Mutating an antibody against ThiS

Our target is the thiamine biosynthesis protein ThiS: MLKVNGKDVEWKADITFKEIYRQIGYTISNPRVIVRINGETVTKADRNGFKIPNSAEIEVINTLCGG

We start from this antibody Fv, with VH and VL each numbered sequentially: VH: QVQLVQSGAEVKKPGSSVKVSCKASGGSLRYSVIGWVRQAPGQGLEWVGSVFAFDDDANYARKFQGRVTITADKSSNIAYMELTSLRFEDTAVYYCARIERNNDSDDSDRASPYIDVWGQGTTVTVSS VL: QSALTQPPSASGSPGQSVTISCTGTYNDVGRYNSVSWYQQHAGKVPKLMIFEDSKRPSGVPDRFSGSKSGNTASLTVSGLQAEDEADYYCSSRSKDPNTRVFGGGTKLTVL

Here is the predicted structure of the unmutated complex.
């Protein structure tokens, strides 16, 4: 079961972070966010190296400009 | 950036086994797919197989099924490829690679993974 | 046998353009944006030149371009330079998106 910010998300093979953002209501394709998978931060610079598992807890956290 | 550093060269006899390691630095392998590609002297690139480190789901090219085991140790950040029953034709450079995907693609249904991050290669020589 | 067919060699003079083809099946080449191209100098690790058929990673000169028509992908190297002399491999997916197939390679000679 894939959960994003506590909500169930439809998983599919090769799901991308862009698809996850879309399913949780983001309308901008490149939002300013921090992403964690099971408590581990996925940096923007390295996220293309990640495959999203079919069972995980994902946090998508907005970052505020200037703090 | 993630870097992949492989174990050193091996000289093996026919019928023996080899286990090559691939350590990641600068990032975690926990949610990565690690692939293995080999290249015999003077020959092209050949796919061996891969593993998804998160759940140890491995996939092997048909040519290697039954002789290869590909694993990952998430806690040490190291992937391994073990090839058994070595033959002279297994002499090759073995590369590990992290499978990349364009997670920002607008065309996610048609986009496909690719390789950008390669290890330096491990030469395995099978000789009597 | 390689799943993807490339000419075994290609050549050109400095400043010219050379195109290397890569032909496979619909499922291996035509169906997805799955073709990548790798440059390998003798004794070196392969380097990604093109991914997703035509995209260039940062740091790859724009004289390297990729295209695809039907089940044939092409790498074009324009403004040929001596350092472009290398082996070039196309690669694509198989049925499993995490499994790769490779062409047999093309040795590019700069005359």
């Amino acid at each position: 079961m894939l959960k994003v910010n506590g909500k169930d998300v439809e998983w599919k093979a090769d799901i991308t972070f862009k698809e996850i953002y879309r399913q949780i209501g983001y309308t901008i394709s490149n939002p300013r966010v921090i992403v964690r998978i099971n408590g581990e931060t996925v940096t923007k610079a390295d996220r293309n190296g990640f495959k999203i598992p079919n069972s995980a807890e994902i946090e998508v956290i907005n970052t505020l400009c200037g703090g | 950036q993630v870097q992949l550093v492989q174990s050193g060269a091996e000289v093996k006899k026919p019928g023996s086994s080899v286990k090559v390691s691939c350590k990641a630095s600068g990032g975690s392998l926990r949610y990565s797919v690690i692939g293995w590609v080999r290249q015999a002297p003077g020959q092209g690139l050949e796919w061996v197989g891969s593993v998804f480190a998160f759940d140890d789901d491995a996939n092997y090219a048909r040519k290697f099924q039954g002789r290869v085991t590909i694993t990952a140790d998430k806690s040490s950040n190291i992937a391994y490829m073990e090839l058994t029953s070595l033959r002279f034709e297994d002499t090759a450079v073995y590369y590990c690679a992290r499978i990349e995907r364009n997670n920002d693609s607008d065309d996610s249904d048609r986009a496909s993974p690719y390789i950008d991050v390669w290890g330096q290669g491990t030469t395995v020589t099978v000789s009597s | 046998q390689s799943a993807l067919t490339q000419p075994p060699s290609a050549s050109g003079s400095p400043g010219q353009s050379v195109t290397i083809s890569c032909t496979g099946t619909y499922n291996d080449v035509g169906r997805y944006n799955s073709v990548s191209w790798y440059q390998q100098h003798a004794g070196k690790v392969p380097k990604l030149m093109i991914f997703e058929d035509s995209k260039r990673p940062s740091g790859v000169p724009d004289r390297f371009s990729g295209s695809k028509s039907g089940n044939t992908a092409s790498l074009t190297v324009s403004g040929l330079q001596a350092e472009d002399e290398a082996d070039y491999y196309c690669s694509s997916r198989s049925k499993d998106p995490n499994t790769r197939v490779f062409g047999g390679g093309t040795k590019l000679t700069v005359l």

Every structure and binding effect here is predicted by computer, not measured in a laboratory.

We begin with VH G27R, Y31K, R98K and N103R, and in silico, affinity declines relative to the parent sequence. In the parent, VH Y31 in CDR-H1 lies against target I37, F50 and P53, while VH N103 in CDR-H3 hydrogen-bonds to target R47 and N48. The variant cannot be placed reliably. Trading these neutral side chains for long, positive ones may be the problem, but four simultaneous changes leave that open.

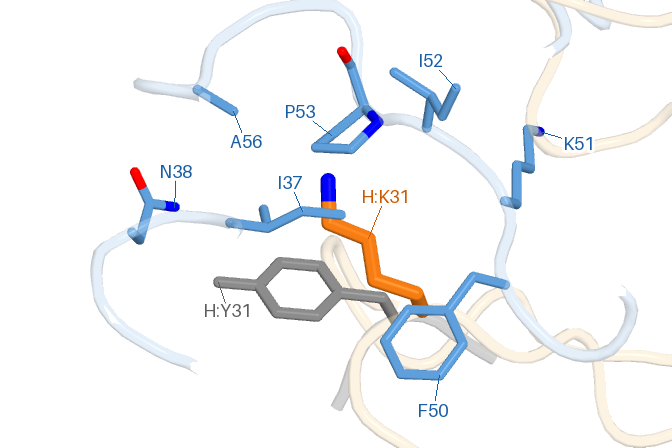
VH Y31K is overlaid on the parent pose near target I37, F50 and P53, with the old side chain gray, the new one orange and target residues blue. Only one of the repeated predictions is pictured each time, with dashes for its possible hydrogen bonds; only those that persist from model to model count as bonds in the text.

Next come VH D109S and R110T, and the computed call is better. Neither new CDR-H3 residue holds a steady contact, and the salt bridge from VH D109 to target K12 disappears. However, VH N103 gains a backbone hydrogen bond with target F17, so smaller, neutral residues may let the loop settle differently. This becomes the parent sequence.

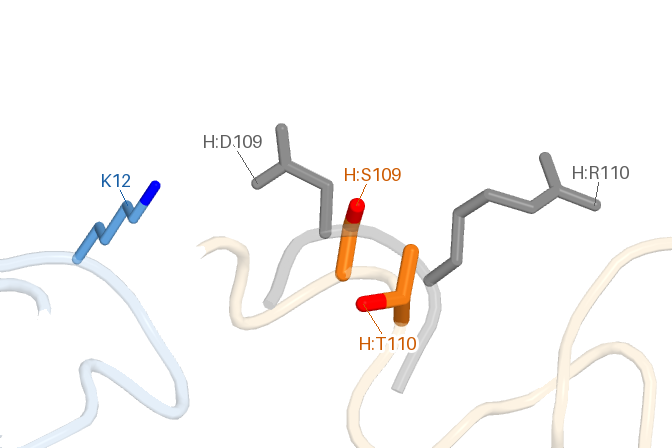
VH D109S and R110T are shown with target K12.

For binding to the target, VH S105D, D107W and S108Y are predicted to be harmful. VH S105 loses its backbone hydrogen bond to target T16, position 108 leaves target D14, and the tryptophan finds no lasting partner. The antibody shifts, costing VH Y31 several contacts. The added bulk seems to buy little here.

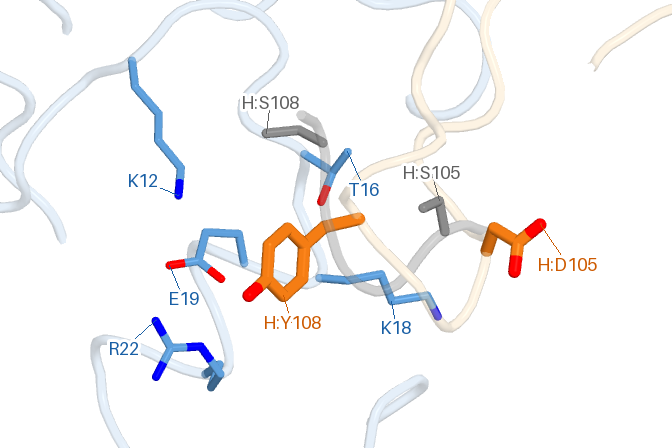
VH S108Y and S105D appear near target T16, K18 and E19, with the parent overlaid on the new pose.

With VH N102Y, N103D and S108V, predicted binding deteriorates sharply. In the parent, VH N103 hydrogen-bonds to the backbone of target F17, K18, R47 and F50. Aspartate lacks asparagine's side-chain hydrogen-bond donor and could be repelled by backbone oxygens. That is only a guess, since the neighboring mutations may contribute and no dependable pose emerges.

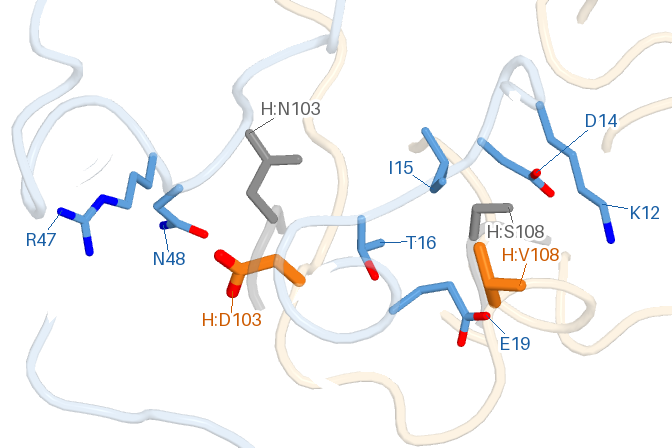
VH N103D and S108V are shown with target D14, T16, R47 and N48.

On the matter of VH F52V and S108D, modelled binding suffers. VH F52 in CDR-H2 rests against target K51 and P53, whereas the smaller valine reaches only K51. Position 108 loses its contact with target D14, plausibly because the two acids repel, and the pose shifts.

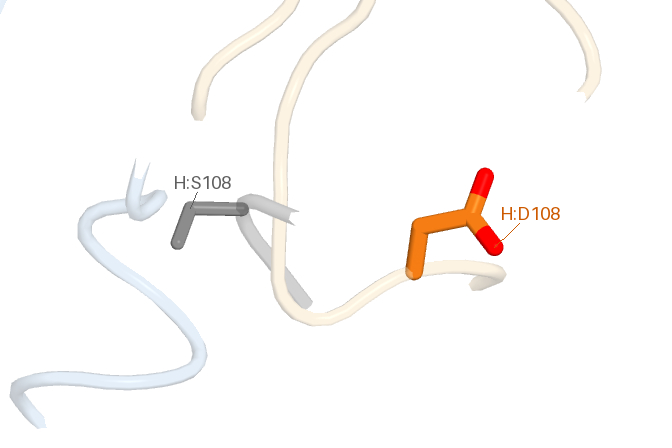
VH S108D is shown with the parent overlaid on the new pose and no target residue close enough to draw.

In silico, the VH D107N and Y114V variant falls far below the parent sequence in affinity. VH D107 only grazes target E19 in the parent, but VH Y114, late in CDR-H3, hydrogen-bonds to target N48. Valine cannot supply that bond, which makes it the likelier suspect, although this variant has no trustworthy pose to inspect.

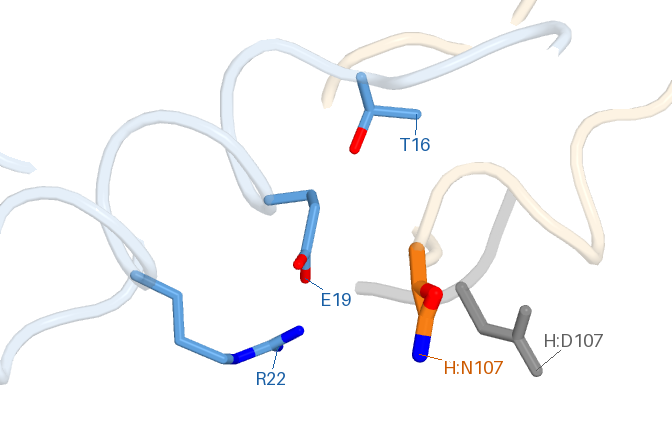
VH D107N is shown with target T16, E19 and R22.

Now take VH R101G and N103S, where the computed call is much worse. Both parent residues hydrogen-bond through their backbones to target N48. Glycine could loosen this stretch, and serine has less reach than asparagine. The complex is too uncertain to tell us which matters.

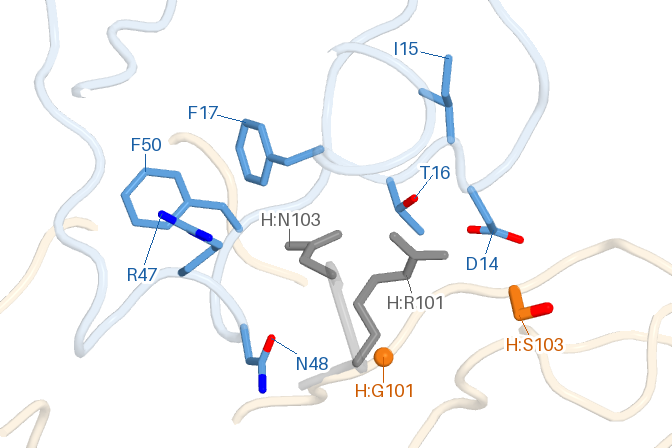
VH N103S and R101G are overlaid on the parent pose near target D14, F17 and N48.

For binding, VH F54R, D104P, S108G and Y114I are predicted to be very harmful. They remove an aromatic ring from target P53, a salt bridge to target R47 and the hydrogen bond to target N48. Proline and glycine could also reshape CDR-H3. Again there is no credible placement, and we cannot apportion the damage.

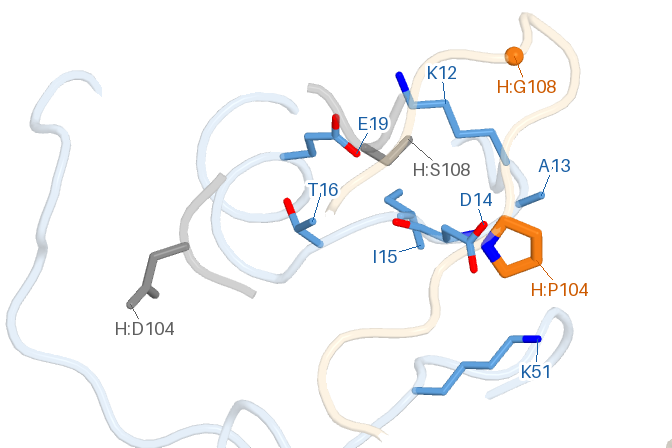
VH S108G and D104P are overlaid on the parent pose, with target D14, T16 and E19 drawn.

With VH R98K and Y114L, predicted binding deteriorates. Lysine at the base of CDR-H3 keeps the positive charge, yet loses the arginine's salt bridge to target D46 and only brushes target G49. Leucine gives up the hydrogen bond to target N48. Preserving charge or hydrophobic bulk apparently does not replace these particular polar groups.

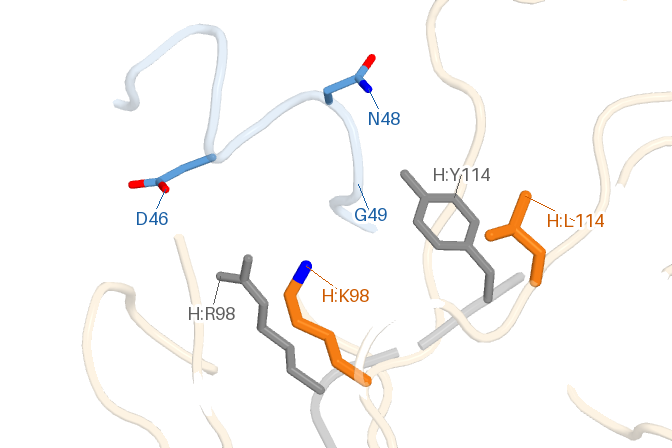
VH R98K and Y114L are shown with target D46, N48 and G49.

On the matter of VH F54Y, I99V, D107E and S108Y, modelled binding improves. The antibody shifts, and the ring at position 54 moves from target P53 to F50. VH Y108 makes a backbone hydrogen bond to target T16, while VH V99 and E107 make only glancing contacts. VH Y31 moves onto target V42 and D46, and VH R30 regains a salt bridge with target E40. No single mutation can claim the gain, and all four enter the parent sequence.

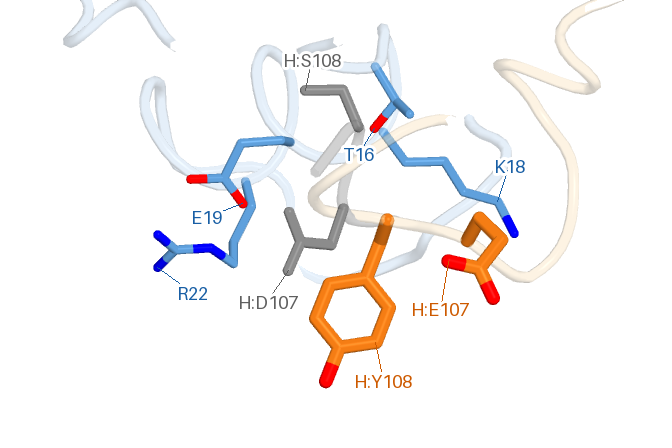
VH S108Y and D107E appear near target T16, K18 and E19, with the parent overlaid on the new pose.

In silico, the variant with VH N103S, VH Y108S and VL N33K has lower affinity than the parent sequence. VH S103 still lies against target F17 and N48, and VH S108 keeps the backbone bond to target T16. Position 33 in CDR-L1 has no stable contact before or after. These contacts do not explain the decline.

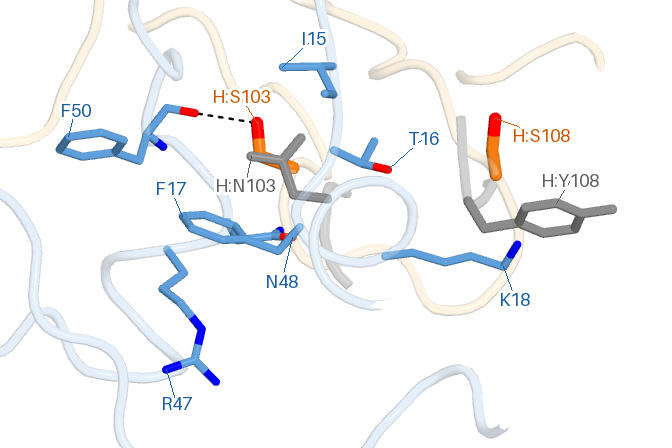
VH N103S and Y108S are shown with target T16, F17, N48 and F50.

For VH N103S and E107D, the computed call is essentially no difference. Serine preserves most of the asparagine's contacts with target F17, N48 and F50, and VH D107 adds a backbone hydrogen bond to target K18. So serine can be accommodated at 103, but we keep the existing parent sequence.

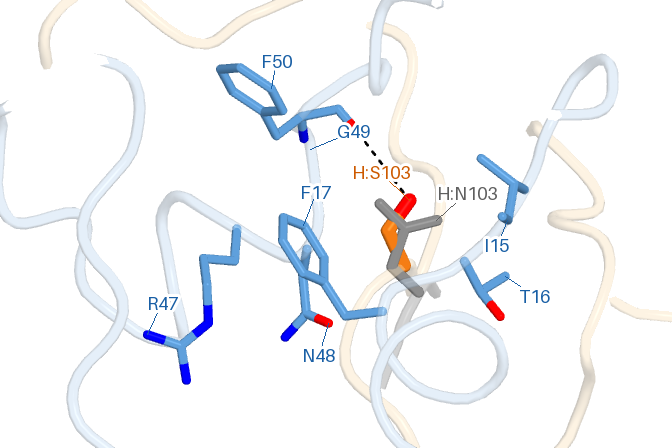
VH N103S is shown with target F17, N48 and F50.

For binding, VH Y54F and E107D are predicted to be very harmful. Phenylalanine still contacts target F50 and adds I37, but VH D107 has no steady partner, and VH N102 and N103 lose backbone bonds with target N48. Since E107D is tolerated alongside N103S, we might suspect the missing tyrosine hydroxyl, though the difference at 103 prevents a clean comparison.

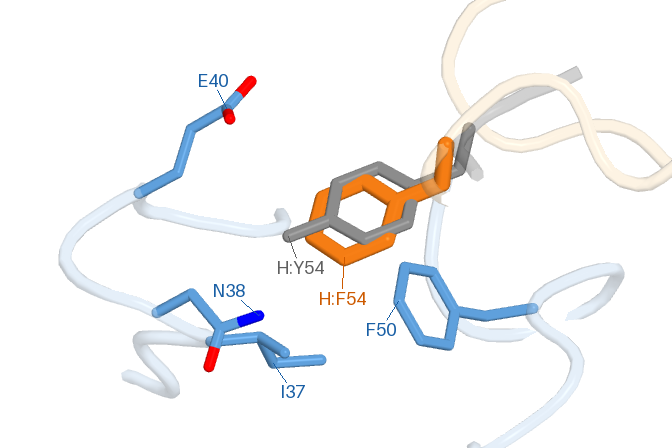
VH Y54F is shown with target I37, N38, E40 and F50.

With VH N103S, E107D and Y108S, predicted binding improves. The serine at 103 hydrogen-bonds to the backbone of target F17, VH D107 forms a salt bridge with target K18, and VH S105 gains hydrogen bonds to target N48. Notice that only Y108S separates this variant from the neutral N103S and E107D pair. Both residues at 108 reach target T16 through the backbone, so shedding the ring may help the loop seat in this setting. We carry all three mutations forward.

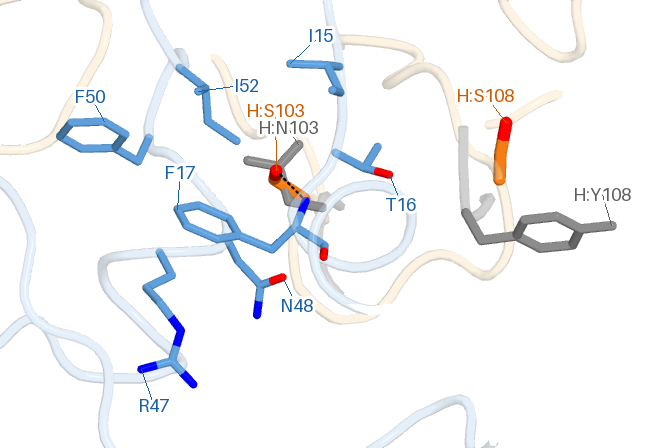
VH N103S and Y108S are shown with target T16, F17, R47 and N48.

On the matter of VH S103N and S109V, modelled binding suffers. Valine keeps the backbone bonds to target T16 but cannot replace the serine's hydrogen bond to target K12. Asparagine trades a bond to the target F17 backbone for one to F50, and the VH D107 salt bridge with target K18 disappears. Either mutation could be disturbing this polar network.

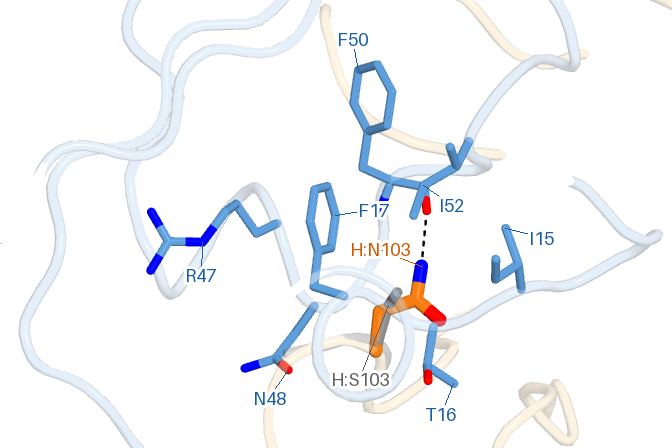
VH S103N is shown with target F17, N48 and F50.

In silico, the VH Y31R and V99G variant has far lower affinity than the parent sequence. VH Y31 hydrogen-bonds to target E40 and lies against target V42, D46 and F50. Arginine holds none of these contacts, despite the nearby acids, and the antibody adopts a different pose. The lost ring is a plausible cause, though glycine may also loosen the base of CDR-H3.

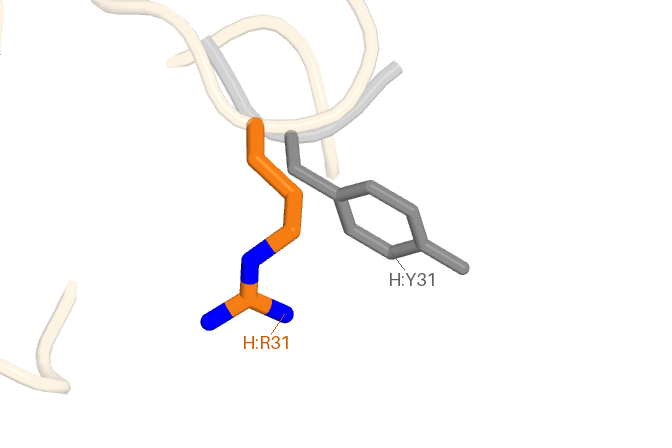
VH Y31R is shown with the parent overlaid on the new pose and no target residue close enough to draw.

Our best design is therefore the variant made with VH N103S, E107D and Y108S. Overall it differs from the start by VH F54Y, I99V, N103S, D109S and R110T, and it is predicted to bind far better, with a confidently modelled interface.

Its sequence is: VH: QVQLVQSGAEVKKPGSSVKVSCKASGGSLRYSVIGWVRQAPGQGLEWVGSVFAYDDDANYARKFQGRVTITADKSSNIAYMELTSLRFEDTAVYYCARVERNSDSDDSSTASPYIDVWGQGTTVTVSS VL: QSALTQPPSASGSPGQSVTISCTGTYNDVGRYNSVSWYQQHAGKVPKLMIFEDSKRPSGVPDRFSGSKSGNTASLTVSGLQAEDEADYYCSSRSKDPNTRVFGGGTKLTVL

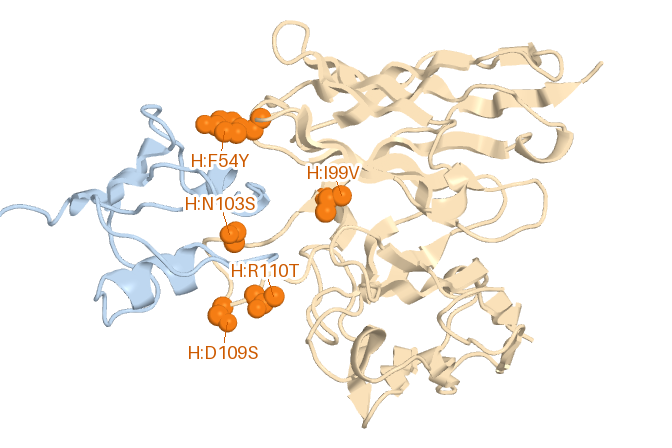
The final complex shows the target in pale blue, the antibody in pale orange and the side chains that differ from the start as orange spheres.

So what does ThiS want from a binder? The predictions favor aromatic residues at VH 31, 52 and 54 around target F50, with the tyrosines at 31 and 54 also hydrogen-bonding to target E40 and N38. They favor a CDR-H3 whose backbone pairs with target D14, T16, F17 and N48, with small polar residues at VH 103, 105 and 108 to 110.

Around that core, the predictions favor complementary charges. VH D104 meets target K44 and R47, VH D107 meets target K18, and VH D57 meets target K51. VH R30 faces target E40, while VH R101 and VL R93 share target D14.

Variants fare worse in the models when they put a positive residue at VH 31, a charge at VH 103 or glycine in CDR-H3, or when they replace VH Y114. Because these mutations always come in groups, treat them as cautions, and judge each side chain together with its neighbors in the loop.